Designing a nanobody against a Schlafen AlbA-2 domain protein

The chemical problem at this site is that charged and greasy groups sit close together. An acid-rich helix carries an exposed phenylalanine, with a valine-rich strand and a proline-containing loop nearby. A binder has to cover the nonpolar parts without stripping water from charges it cannot pair.

The target is a Schlafen AlbA-2 domain-containing protein from the TACK group, possibly just one domain of it. Every structure here is computed, and every verdict on binding comes from a calculated interface score rather than an experiment.

Target sequence: MIKLNKDDQCGIKMNAEELVRRISRGENLHTEFKENVENPESLAKSIVCFANTDGGQIIVGVSRNGEIIGVKDLDYLERLVDDVAFKCEPPVTVVVETVEIEGKKIVLVINVRSGLALTFIPSLIGPSG

Starting nanobody (VHH): QVQLVESGGGLVQPGGSLRLSCAASGFTLSDYSMNWYRQVPGQGLEWVTSINPKGTTRYADSVKGRFTVSRDNPKSTVSLQMNSLKPEDTGVYYCMAFNFRVGNGFHWGQGTQVTVSS

The predicted pose of the binder on its target:
């Protein structure tokens, strides 16, 4: 069966309260925490892993112990996520949300949808591919 | 209300060309990544091509060099030019749209049939 009518519920409503609850549950098969993203290949590995399984969330700005740190450069991070996901083979569908916690800390939630076919890490990561 | 409508499918001989169109309504096309998928008889859904909001394109290896995707944001359309068509290109072609910053899910058209046969 083709999942052409998978509903439009890919988007996750994420307010601060729901995010804090999600973080308190810890990492699991469908949830990965990252303090930051310094290496595009590390992000690509996480995205491809979720794309090749049942999907999941990458929550950036949170330590592995669940401490909310916040992201440093949101604009750069969002552009990086978009670029990496688009350059996967095939491109991976991701939806991002930003959530403000504790007044000024921004957490980025990257929702990765399960792929329709086996997905591979990009051969070259960068603006031209 | 969001809607995608594909058109331009039909019967064509091998080596021929077709141009598919995807007309969008109910959202600002310029903010969306636009994608073409096809369902080949006896197989699952296959990714064909994508064009992101910046106009950057990606193609499946099986169509690279033969297919060209483009977008016309003022007209709210995305087009797929298909040249040098092969029997293996036969299938129902679907347009799909998503905005990576909006949690409204993904929007699919109803599809248009492309048949490449002598």
């Amino acid at each position: 069966m083709i999942k052409l009518n998978k509903d439009d519920q890919c988007g996750i409503k994420m307010n601060a309260e729901e995010l804090v609850r999600r973080i308190s549950r810890g990492e699991n098969l469908h949830t990965e925490f990252k303090e930051n993203v310094e290496n595009p290949e590390s992000l690509a590995k996480s995205i491809v892993c979720f794309a090749n399984t049942d999907g999941g969330q990458i929550i950036v700005g949170v330590s592995r112990n669940g401490e909310i740190i916040g992201v440093k450069d949101l604009d750069y991070l969002e552009r990086l996520v978009d670029d990496v996901a688009f350059k996967c083979e095939p491109p991976v569908t991701v939806v991002v949300e930003t959530v403000e916690i504790e007044g000024k800390k921004i957490v980025l939630v990257i929702n990765v949808r399960s792929g329709l076919a086996l997905t591979f890490i990009p051969s070259l990561i960068g603006p031209s591919g | 209300q969001v809607q995608l409508v594909e058109s331009g499918g039909g019967l064509v001989q091998p080596g021929g060309s077709l141009r598919l169109s995807c007309a969008a309504s109910g959202f600002t096309l310029s903010d969306y990544s636009m994608n073409w998928y096809r369902q080949v008889p006896g197989q699952g859904l296959e990714w064909v091509t994508s064009i992101n909001p910046k106009g950057t394109t990606r193609y499946a290896d099986s169509v690279k060099g033969r297919f060209t995707v483009s977008r016309d944001n003022p007209k709210s359309t995305v087009s797929l030019q298909m040249n040098s068509l092969k029997p293996e290109d036969t299938g129902v072609y679907y347009c799909m749209a998503f905005n990576f910053r909006v949690g409204n899910g993904f929007h699919w058209g109803q599809g248009t049939q492309v048949t490449v046969s002598s």

Numbering runs sequentially along each chain, with no antibody scheme. In the starting model, the nanobody's CDR2 gathers around target F86, CDR3 lies along the target strand around V94 to V96, and framework residues cover target I2, L4, P90, P91 and L116. Mutations are always in the nanobody. Each mutant is built on and compared with the current lead, initially the starting design.

Mutant 1. R101V, G105D and F106H, all in CDR3, together score below the starting design. R101 had formed a salt bridge with target E78, and F106 had rested on target T93 and R113. Valine cannot keep that bridge, and the new aspartate may sit uncomfortably near target D8. The mutant has no reliable pose, so these explanations remain guesses.

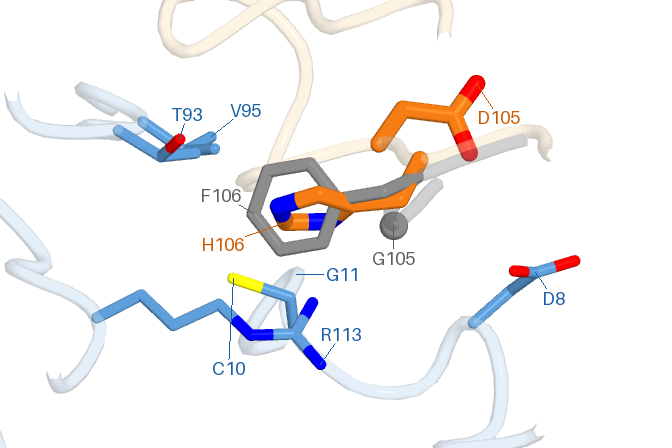
F106H and G105D laid onto the earlier pose near target D8, T93 and R113, with old side chains gray, new ones orange and target residues blue. Throughout, dashed lines are the polar contacts of just the one model drawn; the discussion ignores those that don't recur across predictions.

Mutant 2. S50Q in CDR2 with F98L in CDR3 underperforms in silico. In the lead, S50 lies against target F86 and F98 against target T93. Glutamine might crowd the target's ring, while leucine offers less surface than phenylalanine, but the prediction is too uncertain to show either effect.

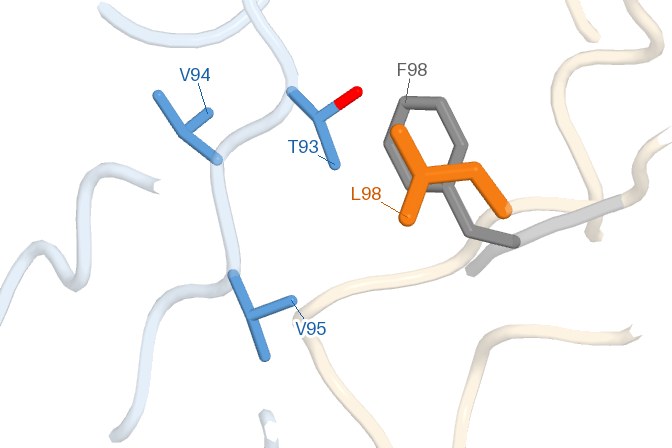
F98L overlaid on the earlier pose beside target T93, V94 and V95.

Mutant 3. N52R in CDR2 with F106M in CDR3 scores above the starting design and becomes the current lead. N52 only leaned on target F86. Arginine keeps that contact and adds a salt bridge and a backbone hydrogen bond to target D82, while M106 retains the contacts with target T93 and R113. A few contacts disappear elsewhere, including nanobody T56 on target F86. A long cation suits an aromatic ring flanked by acids, although the two mutations are not tested separately.

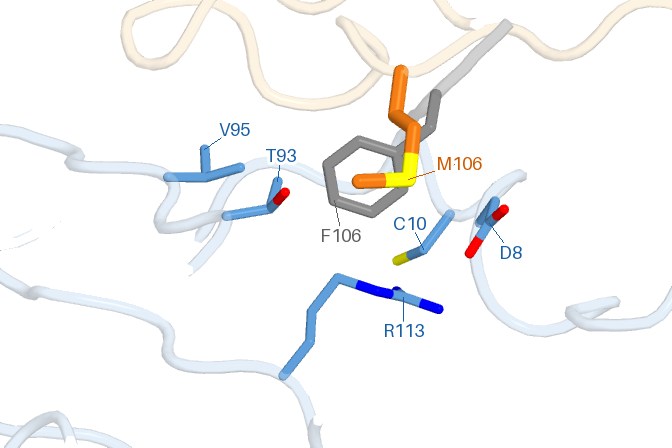
F106M with target T93, V95 and R113.

Mutant 4. With R52L and F100P, the design scores far below the lead, and no dependable complex emerges. Leucine gives up the charge pair with target D82. F100, in CDR3, had covered target D82 and V96 and made a backbone hydrogen bond with V96. Proline has neither the aromatic ring nor a backbone NH, so either mutation could be costly.

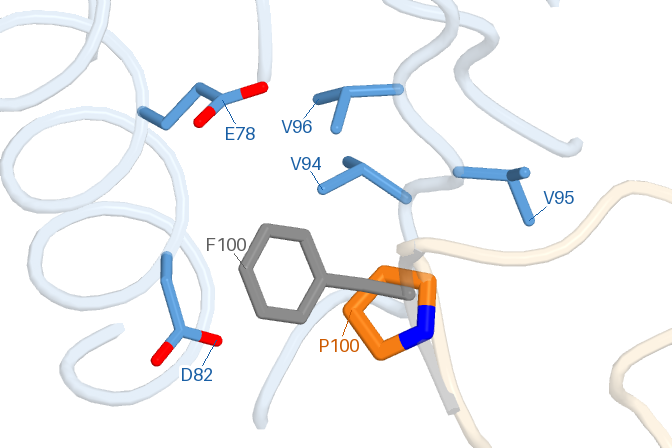
F100P placed on the earlier pose near target E78, D82 and V96.

Mutant 5. R52Y alone underperforms by a wide margin in silico. Tyrosine could in principle stack on target F86, but it cannot replace arginine's salt bridge to target D82, and the model no longer settles on a binding mode. This suggests that position 52 gains more from positive charge than from another ring.

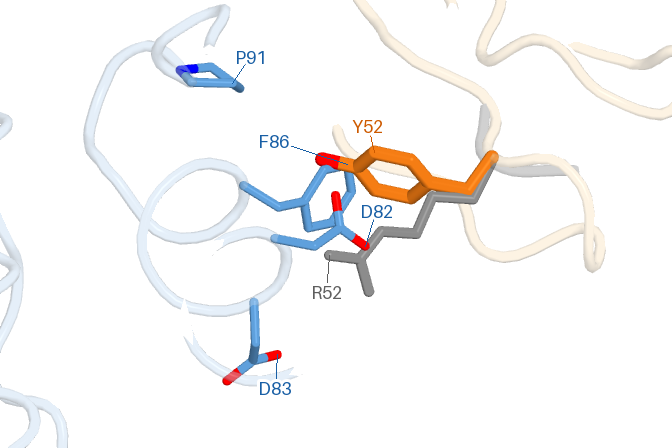
R52Y superimposed on the earlier pose by target D82, D83 and F86.

Mutant 6. The CDR2 pair S50D and R58L also scores far below the lead. R58 had lain across target F86 and K87, hydrogen-bonded to the backbone of F86 and C88, and paired with E89. Leucine can make none of those polar contacts, and aspartate at 50 would put a charge against the target's phenyl ring. With no trustworthy pose, the blame cannot be divided.

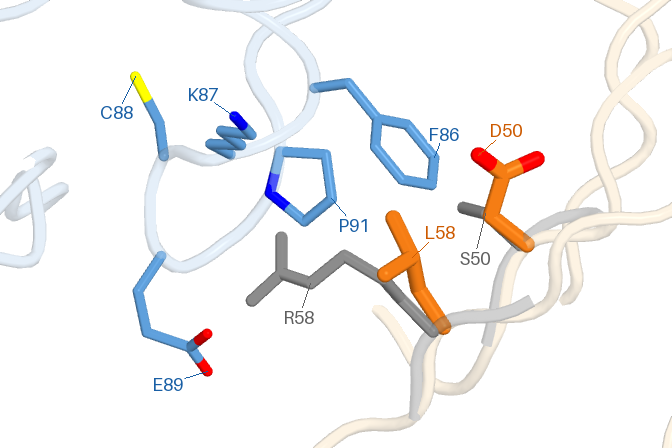
R58L and S50D laid onto the earlier pose near target F86, K87 and E89.

Mutant 7. N104F in CDR3 outperforms the lead in silico and is carried forward. N104 only grazed target C10, and the phenylalanine has no consistent target contact at all. Its neighbour V102, however, now lies against target V95 and E97 and forms a backbone hydrogen bond with V96, while M106 loses target R113. The benefit is probably indirect, through a change in how the loop sits along the strand.

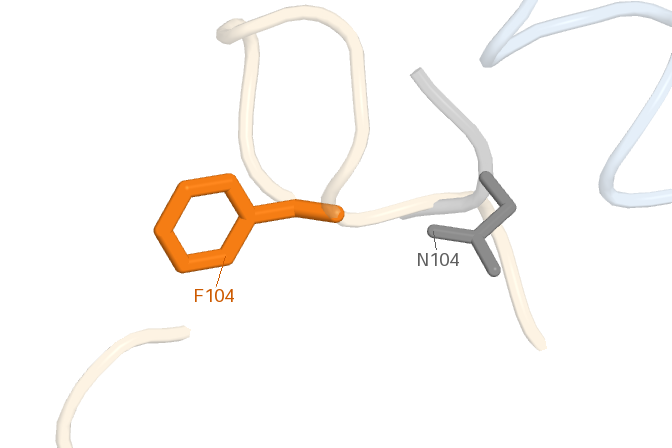
N104F with the old binder laid onto the new pose and no target residue close enough to draw.

Mutant 8. F98R, V102D and M106E together score far below the new lead. All three replace nonpolar CDR3 side chains that touched the target strand: F98 at target T93 and V95, V102 at V95 and E97, and M106 at T93. Burying charges there is likely expensive, and D102 could repel target E97, though the mutant cannot be placed with confidence.

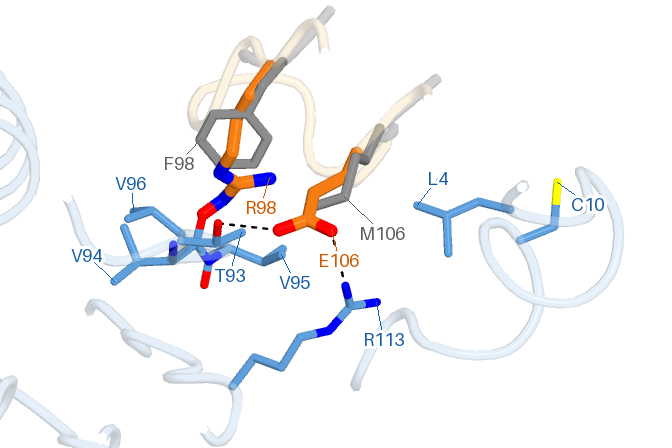
F98R and M106E with target L4, T93, V95 and R113.

Mutant 9. S33N in CDR1, combined with G103I and M106E in CDR3, scores above the lead and takes its place. Glycine 103 had no stable contact, whereas isoleucine covers target G11 and E97. N33 newly brushes target D82 and F86, E106 trades methionine's packing on target T93 for light contact with L4, T93 and R113, and V102 loses its strand contacts. The added isoleucine surface is a plausible source of the gain, but nothing isolates it. M106E is evidently tolerable here, which shifts suspicion in mutant 8 toward the other two mutations.

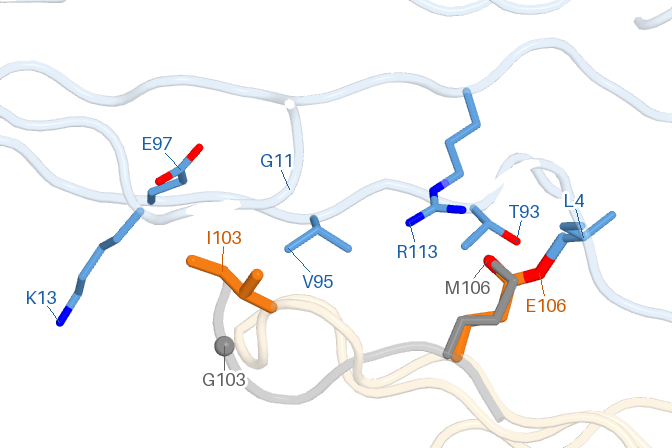
G103I and M106E among target G11, T93, E97 and R113.

Mutant 10. R58A scores about level with the lead, which stays in place. Alanine keeps contact with target F86 but loses the packing on K87, the backbone hydrogen bonds from F86 to C88 and the salt bridge to E89. An unfavourable approach of nanobody R101 to target R79 also disappears, which may compensate. Even so, arginine's elaborate network seems to be worth less than it looks.

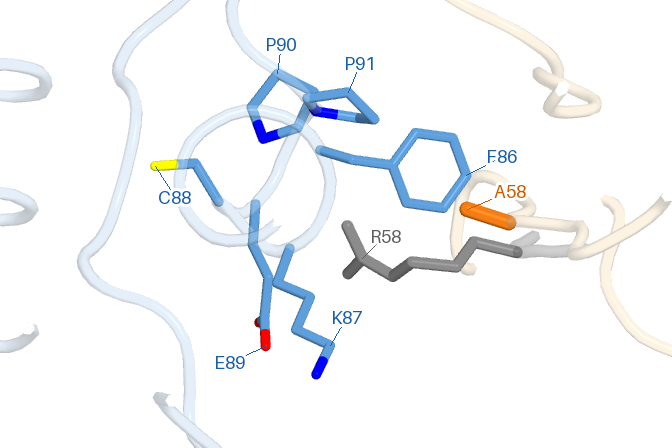
R58A beside target F86, K87, C88 and E89.

Mutant 11. The combination of N33Y, R58H and I103L underperforms in silico. Y33 gains a hydrogen bond to target D82 and packs on F86. H58 touches target F86, K87, E89 and P91 but has no salt bridge, and L103 moves from target G11 and E97 to V95 and N111. Meanwhile, F100 exchanges target E78 for V81, and R101 loses its bridge to target D75. The new contacts may come at the price of shifting CDR3.

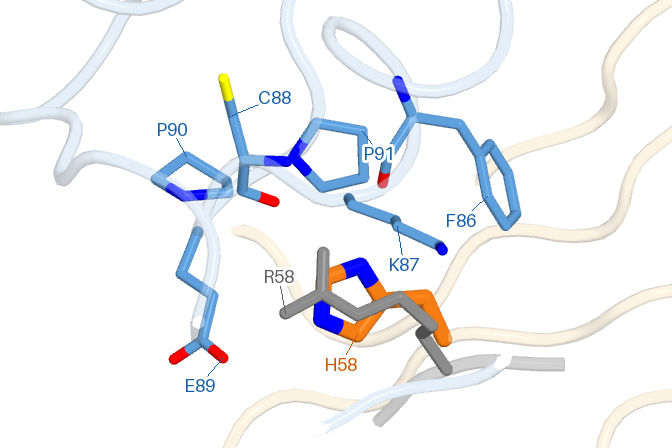
R58H with target F86, K87, E89 and P91.

Mutant 12. T57Q in CDR2, with F98L and F104I in CDR3, scores far below the lead. The local changes are modest: position 57 loses a faint contact with target F86, L98 still meets target T93, and position 104 skims target N5 instead of G11. R101 again parts from target D75 and R79. These contacts do not readily explain so large a drop.

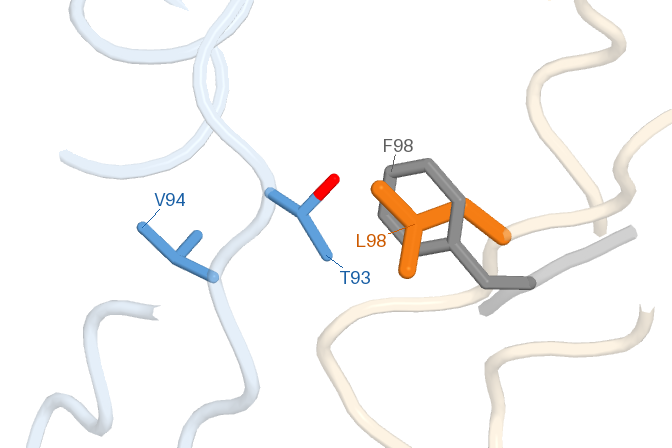
F98L next to target T93 and V94.

Mutant 13. R52K makes no real difference in silico, so the lead keeps arginine. In this lead R52 bridges both target D82 and D83, while lysine reaches only D82 and still lies against F86. Together with the tyrosine result, this suggests that a long, positive side chain matters more than the second bridge.

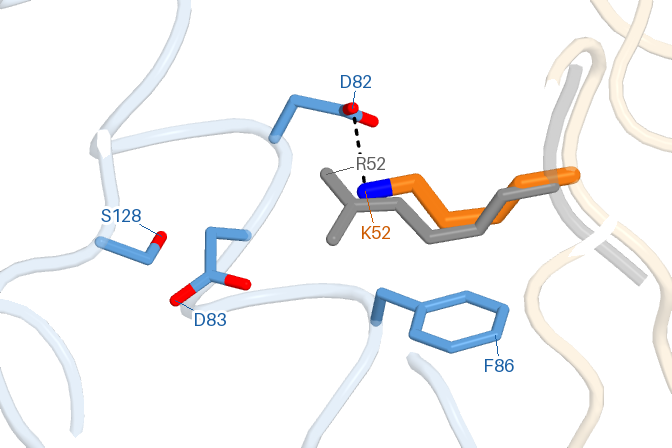
R52K with target D82, D83 and F86.

Mutant 14. R52K paired with F98Q underperforms heavily in silico, leaving no credible pose. Since R52K alone changes little, F98Q is the likely cause. It replaces the ring on target T93 with a polar amide, which probably makes a poor cover for that part of the strand.

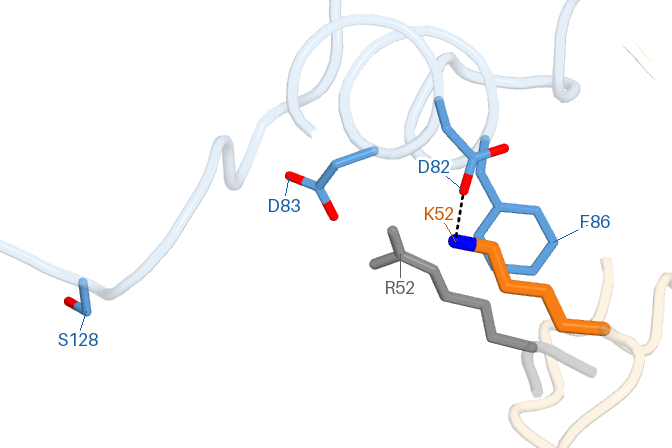
R52K near target D82, D83 and F86.

Mutant 15. T56N and R58Y in CDR2, plus F100D in CDR3, score far below the lead. T56 had only a glancing contact with target F86, and R58 can be trimmed to alanine, although tyrosine may not fit there. The chemistry points most strongly to F100D, which removes the ring covering target E78, D82 and V96 and puts an acid beside two others. That remains an inference, as the mutations come together and the docking is uncertain.

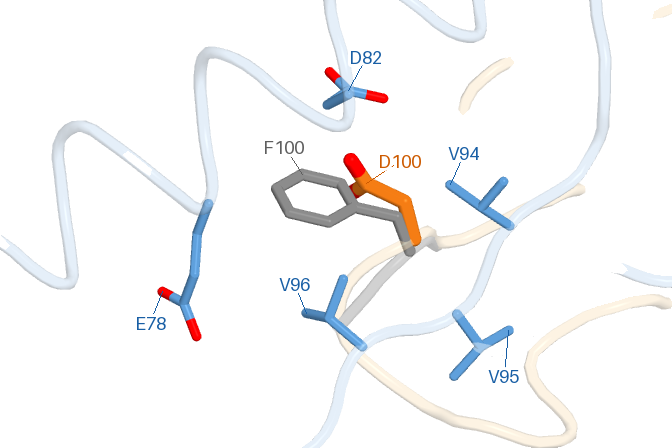
F100D overlaid on the earlier pose near target E78, D82 and V96.

Mutant 16. R58G scores below the lead. Like alanine, glycine loses arginine's polar network, but it also keeps only a trace of contact with target F86. New contacts between nanobody F98 and target V94 and V95 do not make up for it. The comparison with alanine suggests that even a methyl group helps, either by touching the ring or by restraining the backbone.

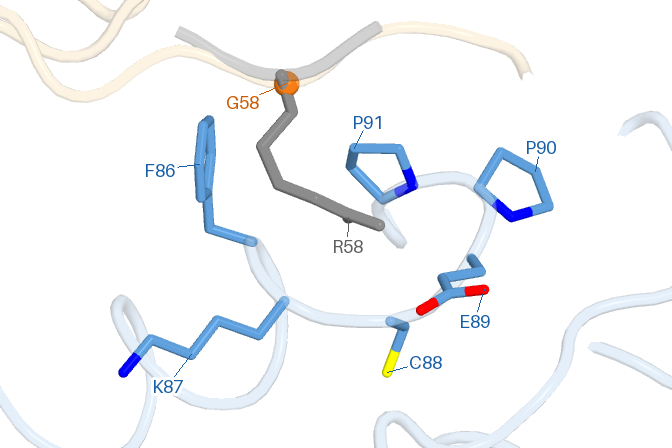
R58G beside target F86, K87 and E89.

Mutant 17. On its own, F98K scores far below the lead. Lysine still reaches target T93, so the contact survives while its chemistry changes. F104 picks up target Q9, and R101 moves away from target D75 and R79. As suspected with arginine and glutamine, the likely problem is a polar group in a spot that suits a nonpolar one.

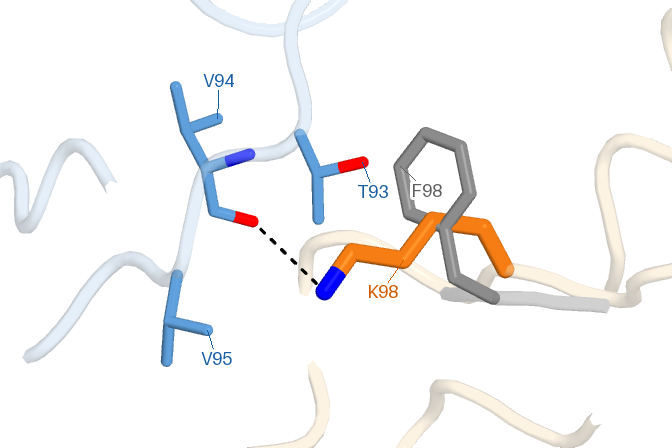
F98K with target T93, V94 and V95.

Mutant 18. F98L alone scores about the same as the lead and is not adopted. Leucine covers target T93 as phenylalanine does, so position 98 appears to need hydrophobic bulk more than aromaticity. This also suggests that the losses in mutants 2 and 12 come from the accompanying mutations, or from their combination with F98L.

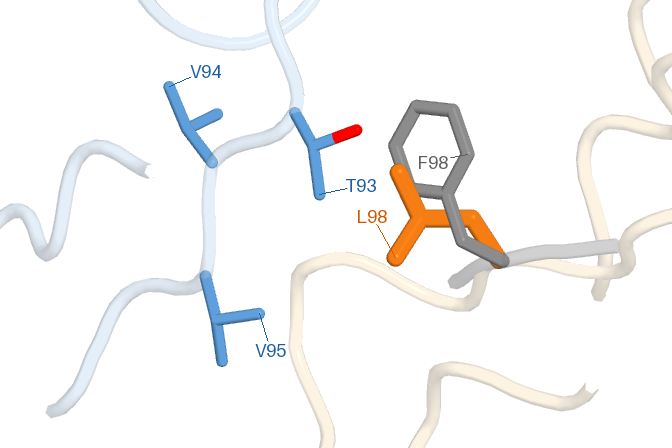
F98L alongside target T93, V94 and V95.

The best design overall is mutant 9, which differs from the start by S33N, N52R, G103I, N104F and F106E. It scores far above the starting nanobody, although its predicted interface is only moderately confident.

Final sequence: QVQLVESGGGLVQPGGSLRLSCAASGFTLSDYNMNWYRQVPGQGLEWVTSIRPKGTTRYADSVKGRFTVSRDNPKSTVSLQMNSLKPEDTGVYYCMAFNFRVIFGEHWGQGTQVTVSS

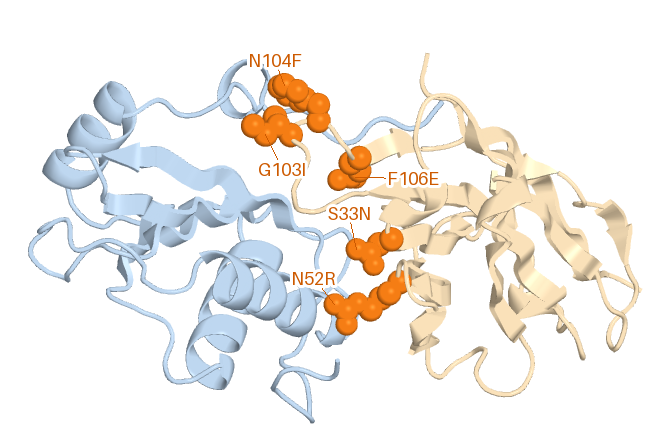
The whole final complex, with the target pale blue, the nanobody pale orange and side chains that differ from the start as orange spheres.

At the target's helix, the predictions favor a long cation at nanobody position 52, either arginine or lysine, to pair with target D82 while lying against F86. Position 58 can be arginine or alanine, but glycine scores lower. The best design also keeps a small serine at 50 against target F86 and R101 paired with target D75 and E78, though neither position is tested alone.

Along the target's strand, the predictions favor phenylalanine or leucine at 98 over target T93. The best design retains F100, with its packing and backbone hydrogen bond at target V96, and adds isoleucine at 103 against target G11 and E97. Phenylalanine at 104 helps, apparently indirectly, and glutamate is tolerated at 106. Framework Y37, L45, W47, Y94 and W108 complete the modelled interface on target L116, P90, P91, I2 and L4.

The clearest things to avoid are a polar or charged side chain at 98 and tyrosine in place of the cation at 52. Proline or aspartate at 100, and aspartate at 50 or 102, also look risky, though they appear only alongside other mutations.